Engineer: The target is a Mor transcription activator domain-containing protein from Comamonas, possibly just one domain of it: MTKEKRQQLADAAILVLVEQFGHSVAKHLVNALGRPEVVAAFPRVLATQHAQQLHAEGLSPRDASYRIAELTGMSVRNARRYADAAGQAEST

The starting binder is a nanobody: QVQLQESGGGLVQAGGSLRLSCAGSGRTFDIVIMAWFRQAPGKEREFVSSIRTENGHTVYRDSVKGRFTIARDNAANAVYLQMNSLKPEDTAVYYCAAFDFAAAKLYWGQGTQVTVSS

In silico complex, binder last:
């Protein structure tokens, strides 16, 4: 399995866990799996998903960035990158 | 391909106990997590408990902690949910679920009804 396919699998697995168990439970399950690539991917996948949801709900990138930061623990500046990307993906 | 069959549901008075069982068959060796969910009428399905198959690490929703215990029998490919001190708000259809990480798939059982009367 290629490095890129392993990453795609990690992302897909995280999305399933978050959708079915919620963010808090999914974080515990991801850590318990003991797979470094999944643990490392969790905040990015969560931020991407949440940014897309908030954009669809009509939040500005600025407001979305604070919500993403609160959820994921990342900085507001880093969260803004995800909020901006969600707006650009929809406009293209 | 994983098939899950729940059993052990029924009618019980508040304060009573039930033990749910979930038997797995098919390609179960890739299952990394087994879990219980429940759905009450008019409500969304909610997480109850899970167990990591390799090391036995458990997770519980706060409202069942201390009353419910999840356990796994590796030899039987089965997971159990011991439910003690049952309350009417525990009334729901209980679903067994199994997560295959390599396939990124969550498999579901058909559900078993638990009814707790006051």
């Amino acid at each position: 399995m290629t490095k890129e396919k392993r990453q795609q699998l990690a992302d897909a697995a995280i999305l399933v866990l978050v959708e079915q168990f919620g963010h808090s439970v999914a974080k515990h399950l991801v850590n318990a799996l003991g797979r470094p690539e999944v643990v490392a991917a969790f905040p990015r996948v969560l931020a991407t998903q949440h940014a897309q949801q908030l954009h669809a709900e009509g939040l500005s990138p600025r407001d979305a960035s604070y919500r993403i930061a609160e959820l994921t623990g990342m900085s507001v500046r880093n969260a803004r990158r995800y909020a901006d990307a969600a707006g650009q993906a929809e406009s293209t | 391909q994983v098939q899950l069959q729940e059993s052990g549901g029924g009618l019980v008075q508040a304060g009573g106990s039930l033990r749910l069982s979930c038997a797995g068959s098919g390609r179960t060796f890739d299952i990394v997590i087994m879990a219980w969910f429940r759905q009450a009428p008019g409500k969304e399905r909610e997480f109850v408990s899970s167990i990591r198959t390799e090391n036995g690490h458990t997770v519980y929703r706060d409202s069942v902690k201390g009353r419910f215990t999840i356990a796994r029998d590796n030899a039987a490919n089965a997971v159990y949910l011991q439910m003690n001190s049952l309350k009417p708000e525990d009334t729901a259809v209980y679903y067994c679920a199994a997560f295959d990480f390599a396939a990124a798939k969550l498999y579901w059982g058909q559900g078993t009804q638990v009814t707790v009367s006051s």

Where do they meet?

Analyst: At a largely hydrophobic, helical surface running from target Leu9 to Val38, with Gly34 and the charged Arg35 in a loop. Numbering is sequential along each chain, without an antibody scheme. All structures and binding outcomes here come from a prediction model, and none is measured.

Engineer: Binder Phe99 in CDR3 rests against target Ala13, Val16 and Leu17. What does Phe99 to Ile do?

Analyst: It is predicted to be very harmful. The candidate has no reliable placement on the target, possibly because a smaller, branched side chain cannot fill the ring's space.

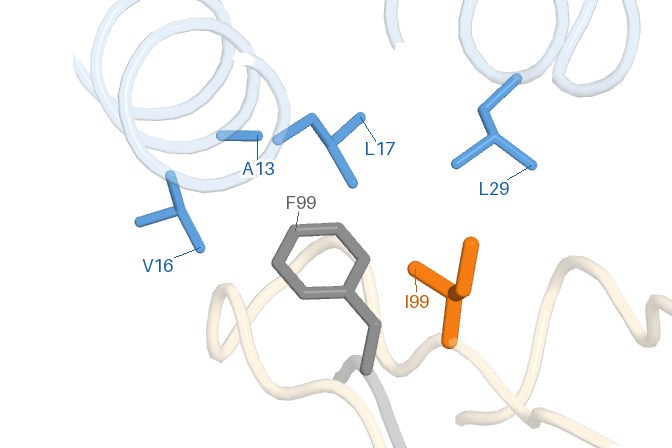
Phe99 to Ile near target Ala13, Val16, Leu17 and Leu29, with the old side chain gray, the new one orange and target residues blue. These views use one predicted model apiece and draw its polar contacts as dashes; the text counts only contacts that most of the models share.

Engineer: And Phe99 to Leu, against the same patch?

Analyst: That is a large predicted loss too, again with no dependable binding arrangement. Hydrophobicity alone seems insufficient here. The starting design remains the running best.

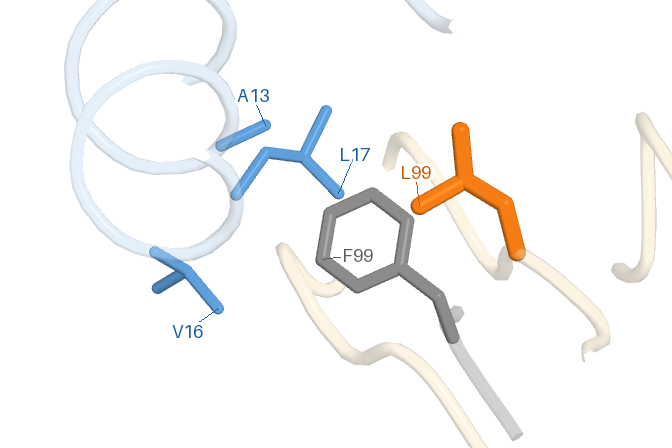
Phe99 to Leu beside target Ala13, Val16 and Leu17.

Engineer: In CDR2, Arg52 lies against target Leu33. How does Arg52 to Ala fare?

Analyst: It is predicted to be helpful and enters the running best. Ala52 only grazes target Ala32, but binder Glu54 gains a salt bridge to target Arg35, and binder Asn55 hydrogen-bonds to the target's Ala32 backbone. Removing a bulky, charged side chain may let its neighbours settle closer.

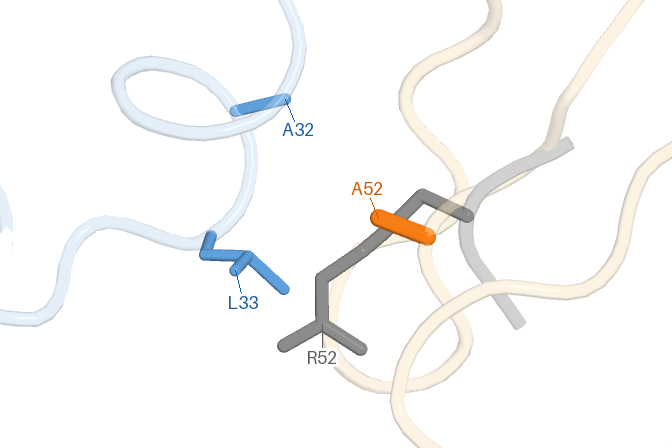
Arg52 to Ala beside target Ala32 and Leu33.

Engineer: What about Glu54 to Arg, at that salt bridge, together with Ala104 to Pro in CDR3, where alanine touches target Ala12?

Analyst: The pair is a predicted gain, and both carry forward. Arg54 gives up the bridge and just brushes target Leu33 and Gly34, while Pro104 contacts target Leu9, Ala12 and Ala13. Proline may add nonpolar contact and stiffen the loop, though neither replacement can be credited alone.

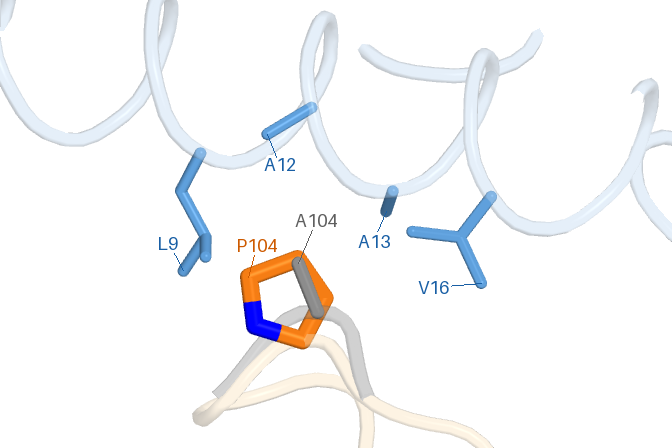
Ala104 to Pro beside target Leu9, Ala12, Ala13 and Val16.

Engineer: With that light touch on target Leu33 and Gly34, what comes of Arg54 to Ser?

Analyst: It is predicted to be harmless, with no real change, so the running best keeps Arg54. Serine skims target Leu33, suggesting that neither side chain contributes much in this setting.

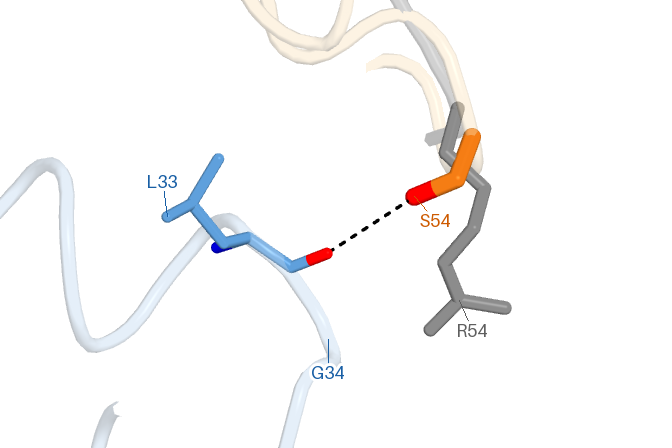
Arg54 to Ser beside target Leu33 and Gly34.

Engineer: His57 in CDR2 meets target Ala32, and Phe101 in CDR3 meets target Leu9, Ala13, Arg35 and Val38. What about His57 to Asp with Phe101 to Tyr?

Analyst: Together they are predicted to be helpful, and this candidate becomes the running best. Both positions keep their partners. Binder Arg54 now lies against target Leu33 and Gly34 and hydrogen-bonds to the target's Ala32 backbone, while binder Asn55 loses its bond there. CDR2 may sit better, but which replacement is responsible is unresolved.

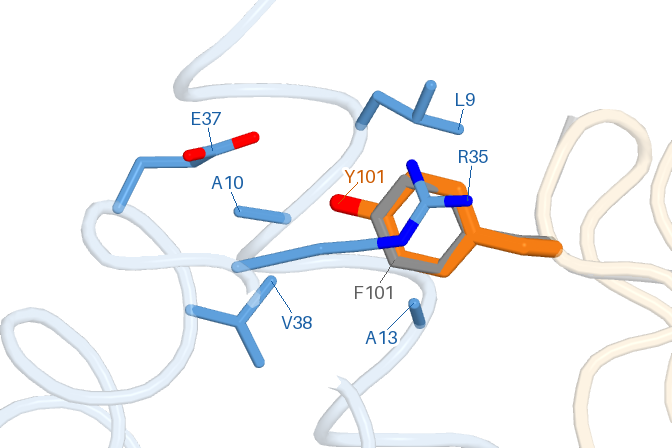
Phe101 to Tyr among target Leu9, Ala13, Arg35 and Val38.

Engineer: Binder Arg54 now bonds to the backbone of target Ala32 and Leu33, and Tyr101 occupies the patch around target Arg35. Suppose we combine Arg54 to Asp and Tyr101 to Arg?

Analyst: The predicted loss is large, and the binder cannot be placed with confidence. Aspartate's side chain cannot donate those hydrogen bonds, and Arg101 might repel target Arg35; either could contribute.

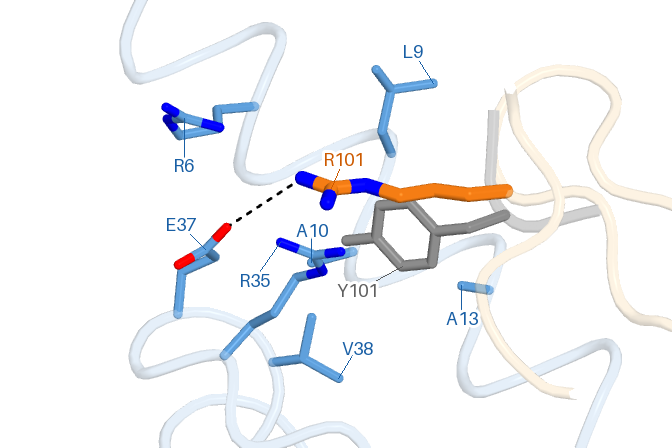
Tyr101 to Arg among target Arg6, Leu9, Ala13, Arg35, Glu37 and Val38.

Engineer: How about Asp57 to Ser, next to target Ala32, with Tyr101 to Asp, where the ring spans target Leu9, Ala13, Arg35 and Val38?

Analyst: This candidate is predicted to be very harmful. Asp101 forms a salt bridge with target Arg35 but loses the hydrophobic contacts, and Ser57 hardly reaches target Ala32. Binder Asp30 loses its own bridge to that arginine, and binder Arg54 loses its backbone bonds. The new charge pair apparently cannot cover those costs.

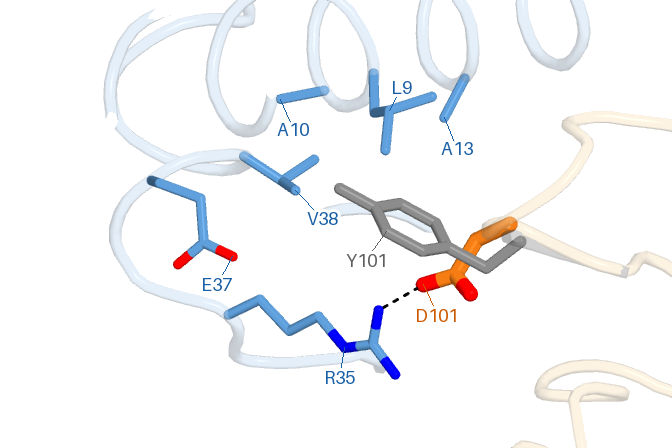
Tyr101 to Asp among target Leu9, Ala13, Arg35 and Val38.

Engineer: What does Arg54 to Ser do in the current running best, where arginine lies along target Ala32, Leu33 and Gly34?

Analyst: Here it is a predicted loss. Serine keeps a bond to the target's Ala32 backbone but loses the other contacts, although binder Val59 picks up target Val25. The earlier harmless replacement probably costs something now because arginine has become more engaged.

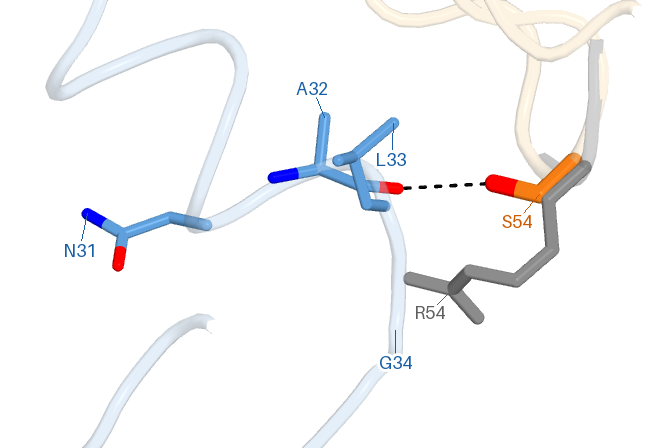
Arg54 to Ser beside target Asn31, Ala32, Leu33 and Gly34.

Engineer: Take Arg54 to His with Tyr101 to Leu, changing those backbone bonds and the ring's contacts around target Arg35. What follows?

Analyst: A large predicted loss. His54 touches target Leu33 without the hydrogen bonds, and Leu101 retains only target Arg35. The binder's Asp30 bridge disappears, as does the contact between its Pro104 and target Leu9. Both new side chains may lack the necessary reach.

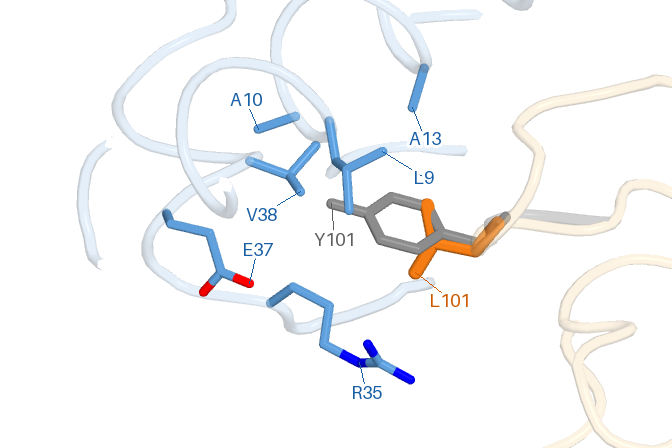
Tyr101 to Leu among target Leu9, Ala13, Arg35 and Val38.

Engineer: Asp30 in CDR1 pairs with target Arg35, while Leu106 in CDR3 touches target Gln20 and Phe21. What about Asp30 to Ile plus Leu106 to Arg?

Analyst: They are predicted to be very harmful, leaving no trustworthy arrangement to inspect. Removing a salt bridge and putting a charge at a largely nonpolar contact are both plausible causes.

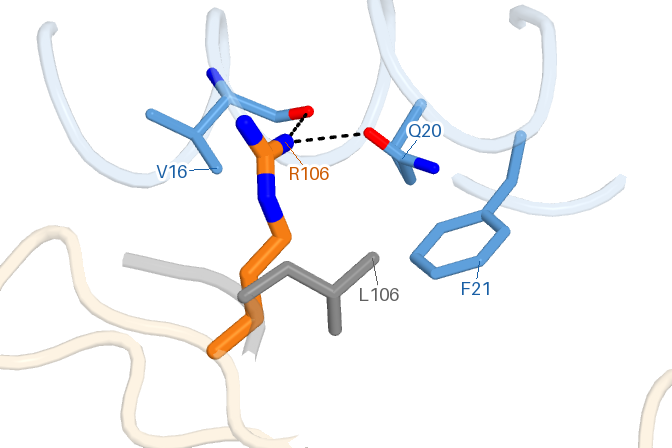
Leu106 to Arg beside target Val16, Gln20 and Phe21.

Engineer: Ser50 in CDR2 grazes target Leu29, and binder Phe99 still covers target Ala13, Val16 and Leu17. How do Ser50 to Lys and Phe99 to Tyr fare together?

Analyst: They bring a large predicted loss. Lys50 makes fuller contact with target Leu29, but the binder shifts, its Tyr99 loses target Leu17, and its Leu106 loses target Phe21. This hydrophobic area may accommodate the charge or the hydroxyl poorly.

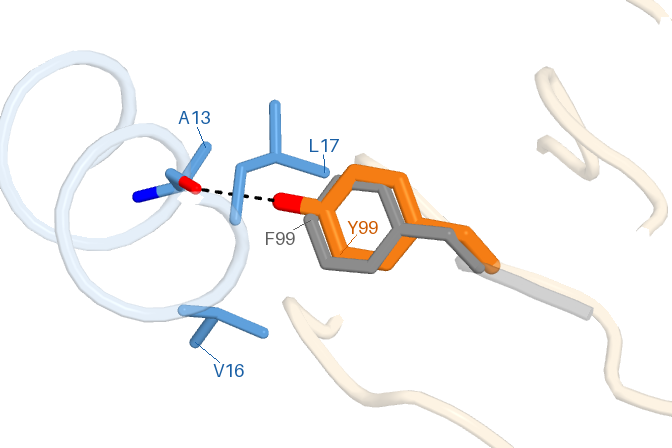
Phe99 to Tyr beside target Ala13, Val16 and Leu17.

Engineer: Binder Asp30 and Tyr101 both contact target Arg35. What happens with Asp30 to Glu and Tyr101 to Asp?

Analyst: The combination is predicted to be harmful. Asp101 bridges to target Arg35, Glu30 finds no lasting partner, and binder Pro104 loses target Leu9. Again, a salt bridge seems a poor substitute for the ring's broad contact.

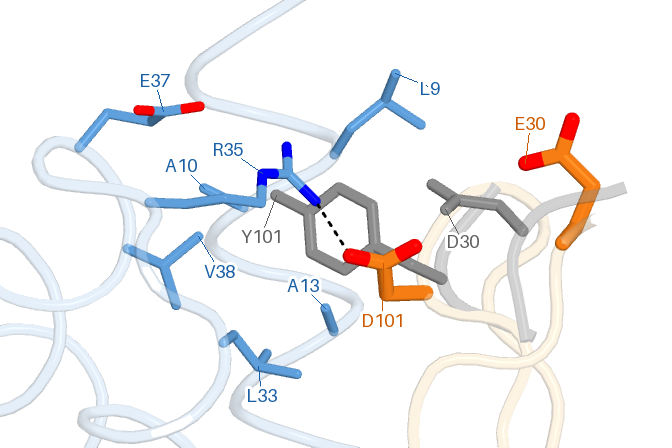
Tyr101 to Asp and Asp30 to Glu near target Leu9, Ala13, Leu33, Arg35 and Val38.

Engineer: And Ser50 to Pro alone, at that glancing contact with target Leu29?

Analyst: It is predicted to be harmless, about level with the running best, which keeps serine. Pro50 nestles against target Phe21 and Leu29. Binder Ile33 gains target Leu17 and binder Val59 gains target Val25, while binder Leu106 loses target Phe21. The added contacts bring no clear benefit, perhaps because the changes offset each other.

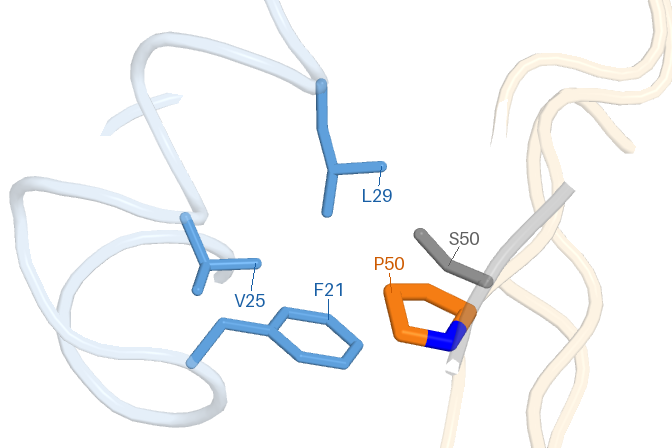
Ser50 to Pro beside target Phe21, Val25 and Leu29.

Engineer: What of Arg54 to Gly with Tyr101 to Leu, replacing the arginine along target Ala32 to Gly34 and the ring between target Leu9 and Val38?

Analyst: That gives a predicted loss. Gly54 has no stable contact, and Leu101 again reaches only target Arg35. Reduced contact at both positions is a likely cause, though the contacts don't explain why the histidine version fares worse.

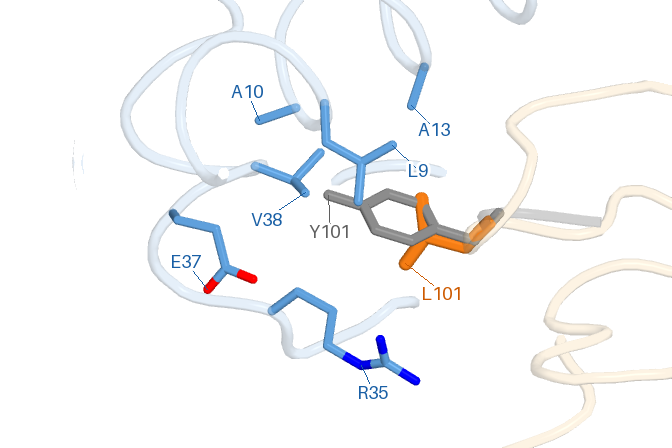
Tyr101 to Leu near target Leu9, Ala13, Arg35 and Val38.

Engineer: Val32 in CDR1 leans on target Leu33. How does Val32 to Ile do alongside Tyr101 to Ala, in the ring's usual patch?

Analyst: The candidate is predicted to be very harmful. Ile32 keeps its partner, but Ala101 only skims target Ala13 and Arg35. The binder also loses the Asp30 bridge, Arg54's bond to target Leu33 and Pro104's contact with target Leu9. Removing the ring may loosen its surroundings, although isoleucine could share the blame.

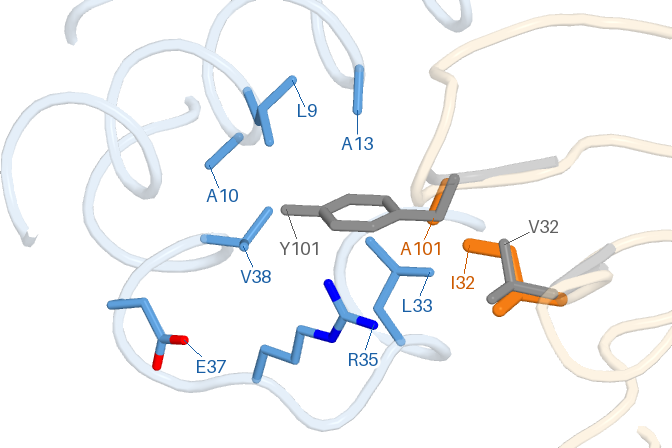
Tyr101 to Ala and Val32 to Ile near target Leu9, Ala13, Leu33, Arg35 and Val38.

Engineer: Consider Arg54 to Pro, at the backbone bonds, with Pro104 to Leu, against target Leu9, Ala12 and Ala13. What is the result?

Analyst: It is a predicted loss. Leu104 keeps the same partners, whereas Pro54 merely brushes target Leu33. Proline's inability to donate hydrogen bonds may explain this, but a more flexible CDR3 could also matter.

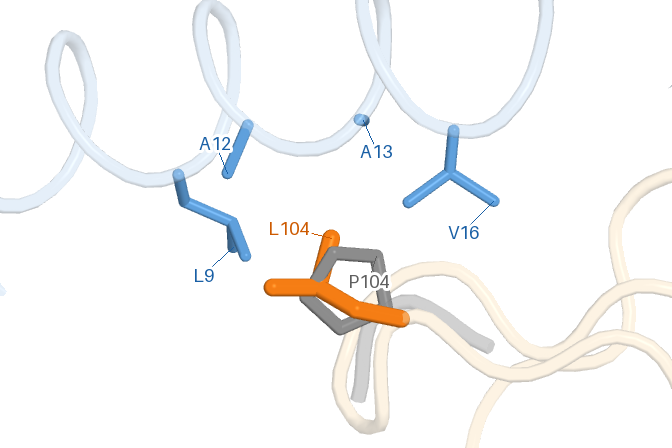
Pro104 to Leu beside target Leu9, Ala12, Ala13 and Val16.

Engineer: Binder Tyr101 and Pro104 share target Leu9 and Ala13. What about Tyr101 to Ile with Pro104 to Trp?

Analyst: They are predicted to be very harmful, and no convincing placement emerges. Isoleucine may underfill the ring's space, while tryptophan may crowd the helix.

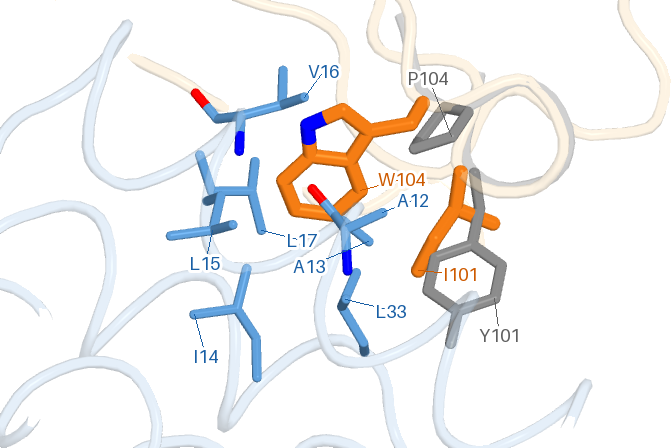
Pro104 to Trp and Tyr101 to Ile, overlaid on the earlier design's pose, near target Ala12, Ala13, Val16, Leu17 and Leu33.

Engineer: Which design comes out best overall?

Analyst: The one carrying Arg52 to Ala, Glu54 to Arg, His57 to Asp, Phe101 to Tyr and Ala104 to Pro. It is a large predicted gain over the start, with a confidently modelled interface: QVQLQESGGGLVQAGGSLRLSCAGSGRTFDIVIMAWFRQAPGKEREFVSSIATRNGDTVYRDSVKGRFTIARDNAANAVYLQMNSLKPEDTAVYYCAAFDYAAPKLYWGQGTQVTVSS

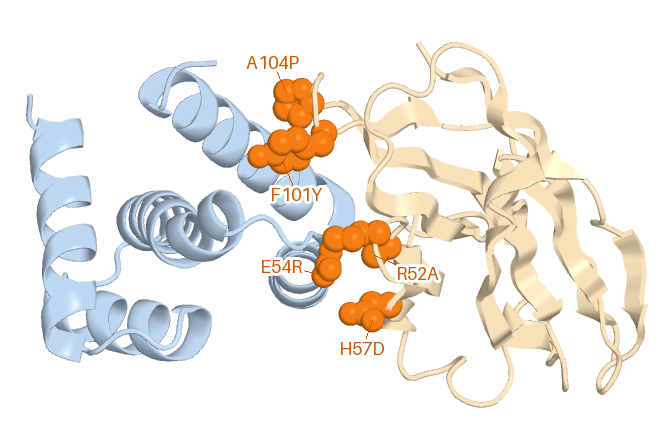
The whole final complex, with the target pale blue, the binder pale orange and side chains that differ from the start as orange spheres.

Engineer: So what does this target want from a binder?

Analyst: The predictions favor aromatic rings in CDR3: Phe99 against target Ala13, Val16 and Leu17, and Tyr101 across target Leu9, Ala13, Arg35 and Val38, with compact Pro104 alongside. Binder Val32, Ile33, Ala35, Leu106 and framework Phe37 and Phe47 extend the nonpolar cover over target Phe21, Val25, Leu29 and Leu33.

Around that surface, they favor a small residue at binder position 52 and Arg54 donating hydrogen bonds to the target backbone. The best design also pairs Asp30 with target Arg35 and framework Arg45 with target Gln20.

They argue against aliphatic substitutes for binder Phe99. Less directly, since these replacements come in pairs, they discourage giving up the ring at position 101, even for a salt bridge, and placing positive charge at binder positions 50 or 106.